Student: The target is the transcription regulator PadR N-terminal domain-containing protein from Paenibacillaceae.

Target sequence: MYEIYVLGELMTGDKHGYMLQEILKNAGGPYRQISSGTLYPLLSRMVDHEWIHLRLDESGGGKRPRKIYGITDSGRKKFLDLMENPLEYNMDTEQIFHFKMVYFRYVPKKVRLACLEQYLIYLETNLKHVTDFEAEITFYKPEPEKQRLQLLRVLDHRKQMGMTNIEWIKNEMAAVNSEED

Starting binder: MSEIEKELLELVKKNISEDLSPETSKAVSEFTKKQADFLQGMPHSDEEIDLFTYYFLQIVKKIIEEMKQ

Computed backbone of the complex, before any changes:
């Protein structure tokens, strides 16, 4: 999951380990931060795969050397392959889509449109599941009523969010389709 | 079958003590799959999962009740 974000950030240039950690820590927003226990094993595996390289910056005048990470040619190829891979539909789909969208500038129009279309299908499928559950509750009227009415409000909020997201994606696909590549 | 669908079917077995006709069992299984797809398709908090699961069971009970008549 986070390989796209690591490689994407390094596409713009080498980064000190602490800067890369700070950027990745905040990748899921202020309330969903990646832990160091996840980040450093990930970076170590990516170095082992030779997608990124690690060098030491000794310019600190006798201080402990600072780690600097950079993307390799193999890593650039891996990044493009990850961007082209179809979205898997699961609990991580939204986060992966948003990671990819941040790096759309590195991929051709065809790849951007394919990703947007895959996410549209995801959103439409989820909206169907929400509306189906809403219909079941409305038909069967399970007890107790107060909690049922509150559940319907929760589902309505999800339905409205889904409809808004679908509209945004359709508009974005139209905009991308009109762009020069 | 998804892991979520398996878990929901086990929950039905724990909370529904009666033997079901083939027709009722099929209706419950079909509803269970729809609920599993709903739960699998997007992130939910633990509190939301508890709420959805509670109402899943209440609807299962309604299906069983209605199909007895």
């Amino acid at each position: 999951m986070y390989e796209i974000y690591v490689l994407g950030e390094l596409m713009t240039g080498d980064k000190h380990g602490y800067m890369l950690q700070e950027i990745l820590k905040n990748a899921g927003g202020p309330y969903r931060q990646i832990s160091s226990g996840t980040l450093y094993p990930l970076l170590s595996r990516m170095v082992d795969h030779e997608w990124i390289h690690l060098r030491l910056d000794e310019s600190g005048g006798g201080k402990r050397p600072r780690k600097i990470y950079g993307i390799t040619d193999s890593g650039r190829k891996k990044f493009l392959d990850l961007m082209e891979n179809p979205l898997e539909y699961n609990m991580d789909t939204e986060q992966i889509f948003h990671f990819k969208m941040v790096y759309f500038r590195y991929v051709p129009k065809k790849v951007r449109l394919a990703c947007l279309e895959q996410y549209l299908i995801y959103l439409e499928t989820n909206l169907k599941h929400v509306t189906d559950f809403e219909a079941e509750i409305t038909f069967y009227k399970p007890e107790p009523e107060k909690q049922r009415l509150q559940l319907l409000r929760v589902l309505d909020h999800r339905k409205q969010m889904g409809m808004t997201n679908i509209e945004w994606i359709k508009n974005e696909m139209a905009a991308v389709n009109s762009e020069e590549d | 079958m998804s892991e979520i669908e398996k878990e929901l079917l086990e929950l039905v077995k724990k909370n529904i003590s009666e033997d079901l006709s083939p027709e009722t069992s099929k209706a419950v299984s079909e509803f269970t799959k729809k609920q599993a797809d709903f739960l699998q398709g997007m992130p939910h908090s633990d509190e939301e999962i508890d709420l959805f699961t509670y109402y899943f069971l209440q609807i299962v009970k309604k299906i069983i009740e209605e199909m007895k008549q």

Tutor: The structures here are computed rather than measured, so every effect on binding is a prediction.

Student: Tighter or looser binding after L51->K in the binder?

Tutor: Much looser, by prediction. The binder's L51, in helix 3, rests against the target's L151. Lysine gives no reliable pose, but its charge probably suits that greasy contact poorly.

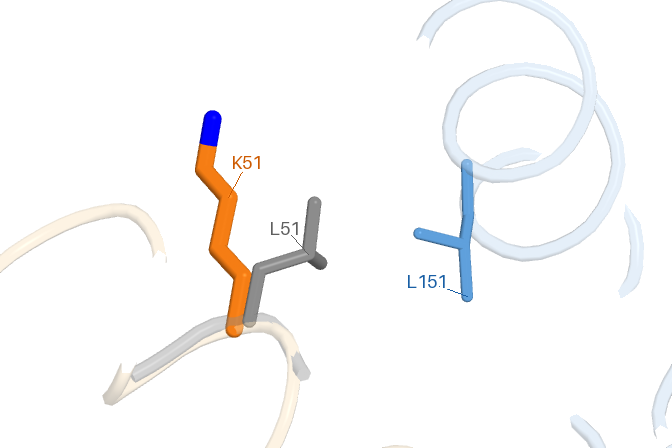
L51->K laid onto the starting pose near L151, with the old side chain gray, the new one orange and target residues blue. Here and below, any dashes link polar atoms that lie close in one sampled model; the description keeps to bonds found in a majority of the models.

Student: Is binding enhanced by L51->Y?

Tutor: No, it is predicted to diminish. The binder's placement is again uncertain, so I can only suggest that a bulky ring fits beside the target's L151 less well than leucine.

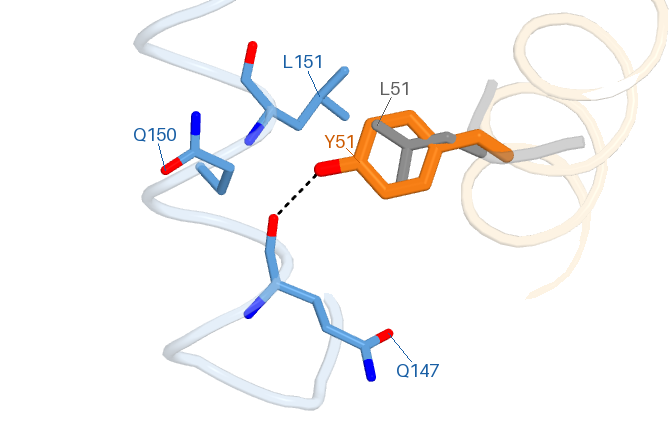
L51->Y with target residues Q147, Q150 and L151.

Student: Does F38->T weaken or strengthen binding?

Tutor: It weakens predicted binding sharply. From helix 2, the binder's F38 lies against the target's H129, V130, F133 and L155. There is no dependable pose for threonine, which is presumably too small and polar to cover this largely hydrophobic patch.

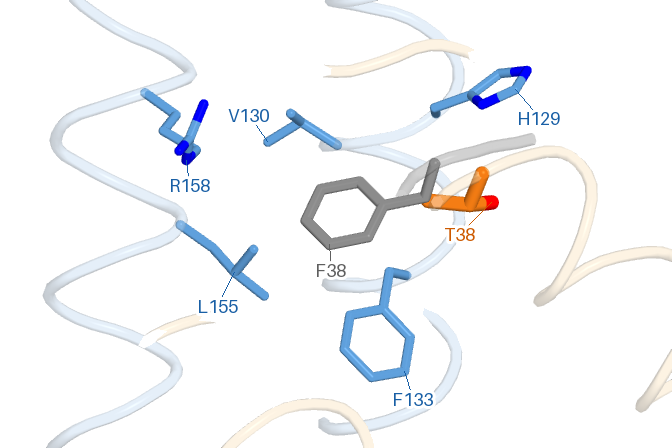
F38->T with target residues H129, V130, F133 and L155.

Student: Where does F38->L land relative to the reference, our best design so far?

Tutor: Far below it in the predictions, and without a trustworthy pose. Leucine is hydrophobic, so greasiness alone seems insufficient. The ring's size and flat shape may matter.

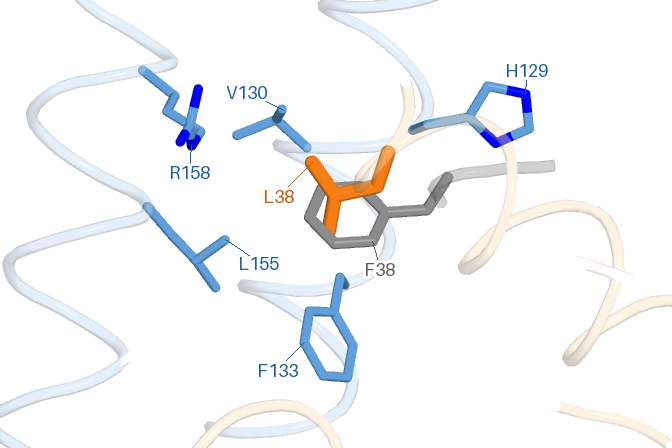
F38->L with target residues H129, V130, F133 and L155.

Student: I'm thinking about G41->L. Worth it?

Tutor: Probably, yes. A gain in binding is predicted. At the end of binder helix 2, glycine offers only backbone hydrogen bonds, to the target's Y122 and N126. Leucine keeps the bond to Y122 and nestles against Y89, Y122, N126 and H129, although the binder's M42 loses touch with N126. Covering more surface likely explains the gain. This variant becomes the reference.

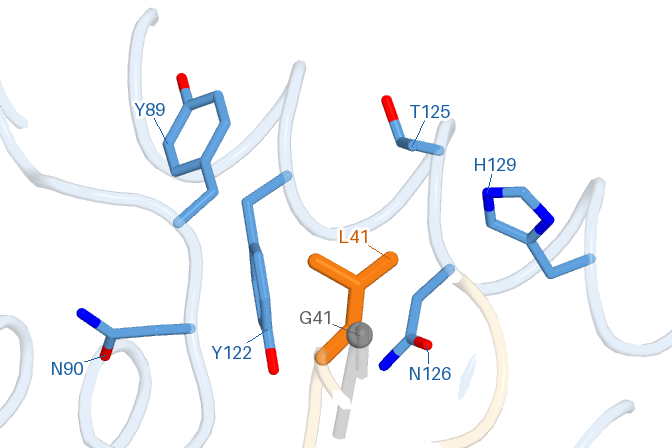
G41->L with target residues Y89, Y122, N126 and H129.

Student: Tighter or looser after K34->R together with Q58->N?

Tutor: Looser, the models say. In binder helix 2, K34 only grazes the target's H129 and D132, while arginine forms a salt bridge with E136. In helix 3, position 58 trades packing against the target's P142 for a hydrogen bond to the E143 backbone. These contacts don't explain the decline, and neither mutation can be singled out.

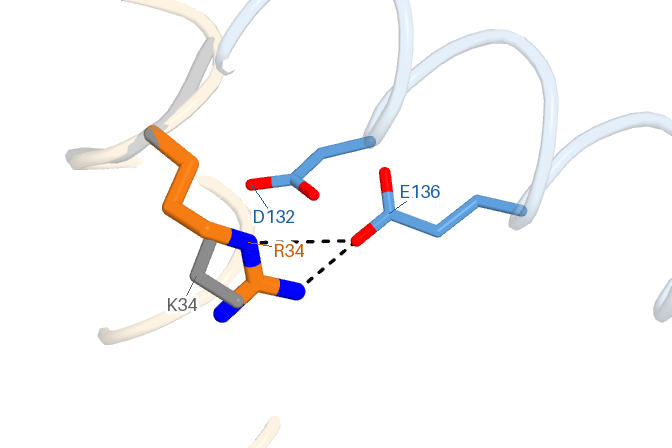
K34->R with target residues D132 and E136.

Student: Does F38->M enhance binding?

Tutor: No, a decrease is predicted. Methionine still reaches the target's H129 and F133 but gives up V130 and L155. The binder's F52 also loses the target's V154 and R158, and its P43 loses M91. A flexible chain seems a poor substitute for the ring.

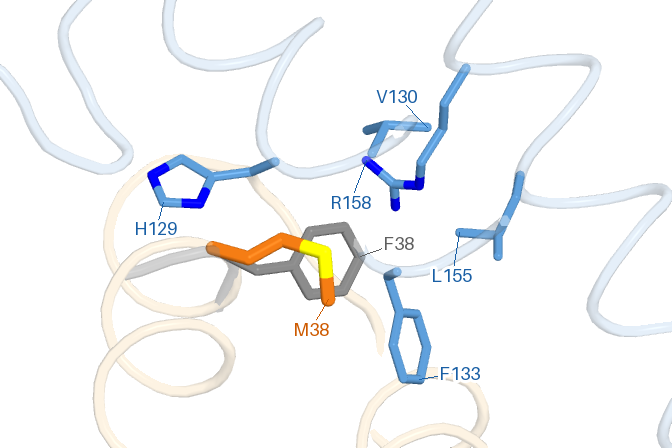
F38->M with target residues H129, V130, F133 and L155.

Student: Does F38->Y with M42->F weaken or strengthen binding?

Tutor: The pair weakens it in the models. Tyrosine hydrogen-bonds to the target's R158 but loses H129. In the binder's loop, F42 keeps methionine's contact with R158 and adds V130. Helix 3 gains some packing, but the binder's L41 loses the target's Y89 and its bond to Y122, and the Q40 backbone bond to the target's M91 disappears. The added bulk may unsettle this end, though either mutation could be responsible.

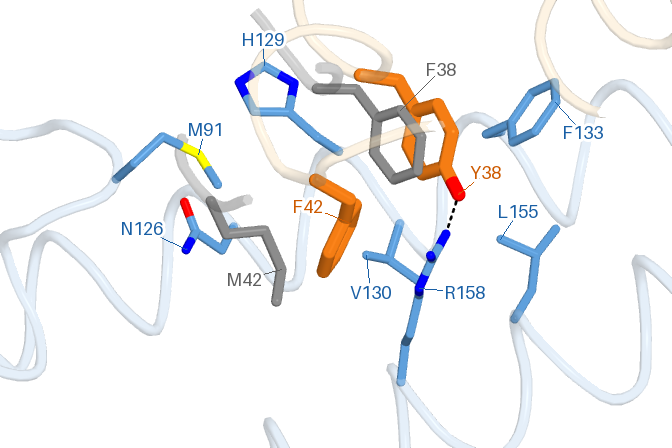
F38->Y and M42->F with target residues H129, V130, F133 and R158.

Student: Where does Y54->D with Y55->A land against the reference?

Tutor: Above it, by prediction, so both mutations carry forward. In binder helix 3, Y54 leans on the target's P144, whereas aspartate hydrogen-bonds to Q147. Y55 touches the target's P142, E143, Q147, R148 and L151 and bonds to the backbone of P144 and R148; alanine keeps only P142. Meanwhile, the binder's Q58 gains packing and a hydrogen bond with E143, and its L51 reaches Q147. Smaller side chains may let the helix settle better, but this trial can't divide the credit.

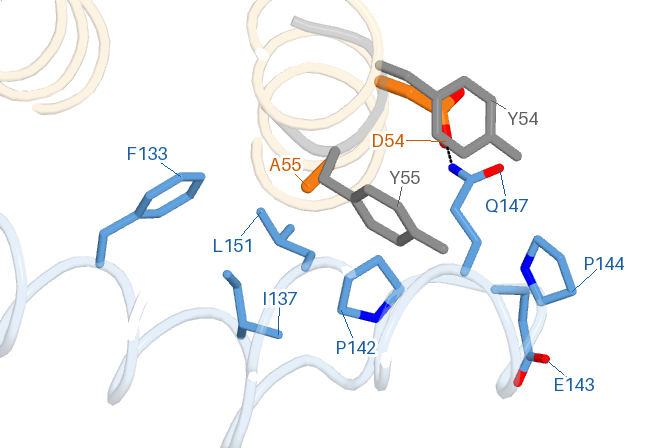
Y54->D and Y55->A with target residues P142, E143, P144 and Q147.

Student: What about L51->F? Worth it?

Tutor: Probably not; binding is predicted to fall steeply. Like leucine in this reference, phenylalanine touches the target's Q147. However, the binder's F52 loses the target's V154 and R158, and its P43 loses M91. The ring may nudge the binder out of place, which would fit the tyrosine result too.

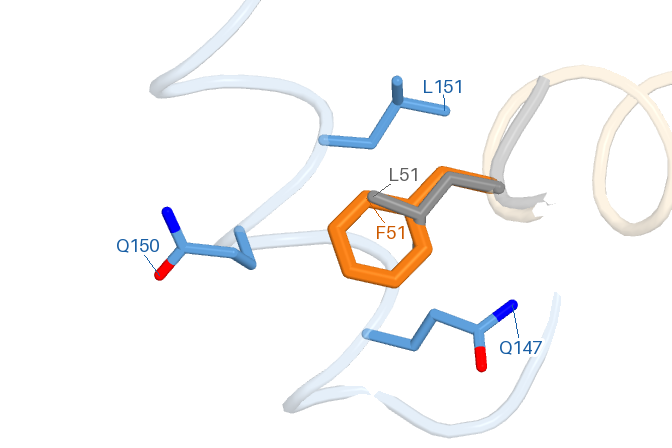
L51->F with target residues Q147, Q150 and L151.

Student: Tighter or looser after P43->K and A55->V?

Tutor: Far looser is the prediction. In the binder's loop, lysine keeps proline's contact with the target's M91 but brings a positive charge near the target's R32. Valine adds the target's F133, I137 and L151 to alanine's P142, while the binder's F52 loses V154. Repulsion, a floppier loop or crowding at 55 could each contribute.

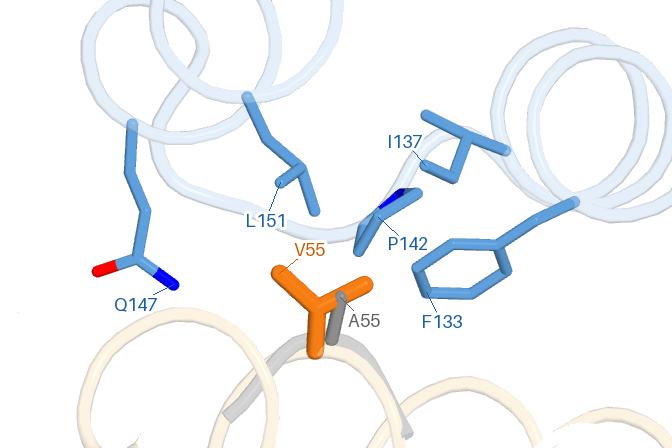
A55->V with target residues F133, I137, P142 and L151.

Student: Is binding enhanced by E66->R?

Tutor: No, predicted binding is essentially unaltered, and the reference keeps E66. Late in binder helix 3, this glutamate hydrogen-bonds to the target's Y140, while arginine lies against F139 and Y140. One interaction seems to compensate for the other.

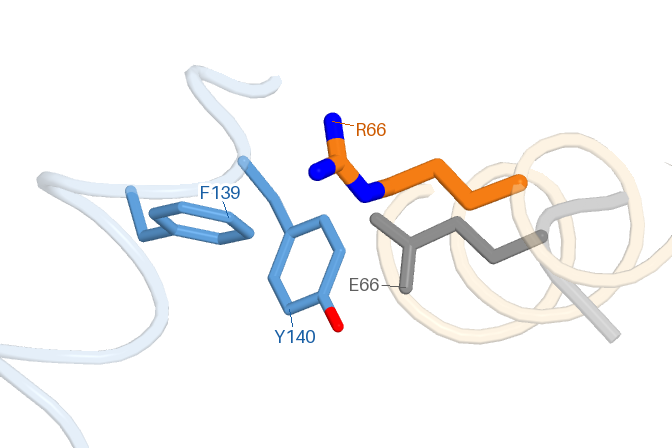
E66->R with target residues F139 and Y140.

Student: Does I63->K weaken or strengthen binding?

Tutor: It is predicted to strengthen it, and joins the reference. In binder helix 3, isoleucine sits against the target's Y140. Lysine preserves that contact and adds a salt bridge with the target's E136. Its long carbon chain and charged tip probably suit this pairing of a ring and an acid.

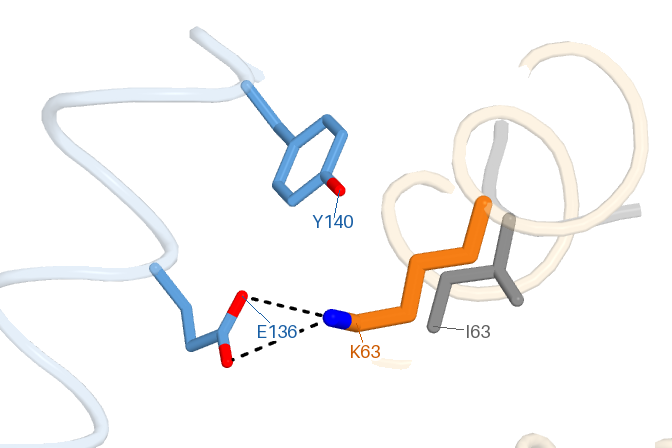
I63->K with target residues E136 and Y140.

Student: Where does I59->Y land?

Tutor: Far below the reference in predicted binding. The binder's I59, in helix 3, fits against the target's E136, I137 and Y140, and tyrosine loses I137. Although the binder's A55 gains the target's F133, helix 2 suffers: F31, Q35 and L41 lose the target's E136, F133 and T125, respectively. The ring is perhaps too large to sit there without shifting its neighbors.

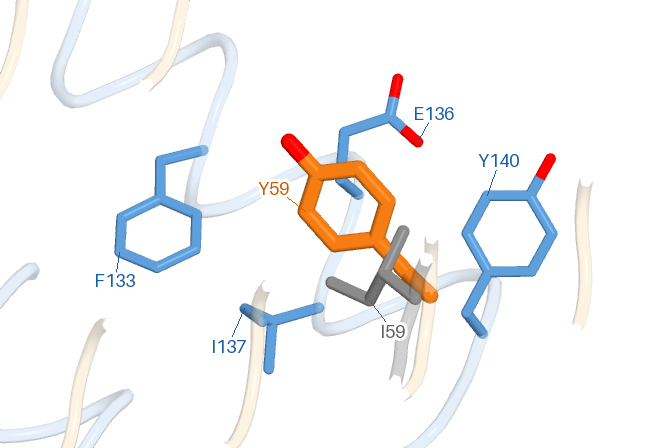
I59->Y with target residues F133, E136, I137 and Y140.

Student: I'm thinking about A55->Y. Worth it?

Tutor: Probably not; a large drop is predicted. Where alanine touches just the target's P142, tyrosine regains its broad packing and backbone hydrogen bonds. Yet the binder's L41 loses the target's T125 and N126, and its M42 exchanges R158 for N126 and V130. Bulk at 55 may shift the whole binder. This single mutation supports alanine here, but leaves the contribution of the binder's D54 unresolved.

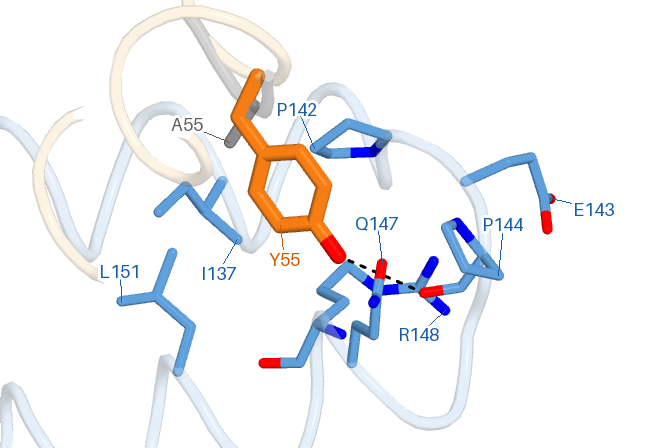
A55->Y with target residues P142, P144, Q147, R148 and L151.

Student: Which design is best overall?

Tutor: The one carrying G41->L, Y54->D, Y55->A and I63->K. Its predicted binding is far better than the starting binder's, and its modeled interface is confident.

Final binder: MSEIEKELLELVKKNISEDLSPETSKAVSEFTKKQADFLQLMPHSDEEIDLFTDAFLQIVKKKIEEMKQ

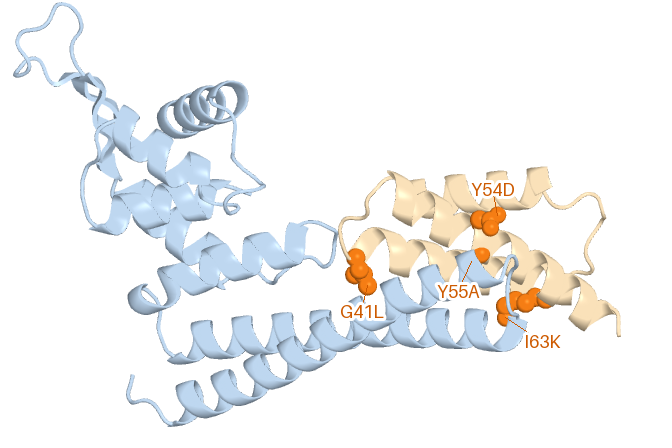
The final complex, with the target pale blue, the binder pale orange and side chains that differ from the start as orange spheres.

Student: So what does this target want from a binder?

Tutor: The predictions favor a closely fitted hydrophobic center. That means phenylalanine at binder position 38 against the target's V130, F133 and L155, leucine at 41 by the target's Y89 and Y122, leucine at 51 against L151, and isoleucine at 59 against I137. The binder's F52 also packs here, though it is never varied.

Around that center, they favor small alanine at binder position 55 and lysine at 63, which reaches the target's E136 and Y140. In the final model, the binder's D54 bonds to the target's Q147, and its H44 and E48 hold the target's R158. Position 66 accepts glutamate or arginine.

They argue against replacing the binder's F38, putting lysine at 51, or placing rings at 51, 55 or 59. A side chain that adds contacts locally can still lower predicted binding, so check what the rest of the interface loses.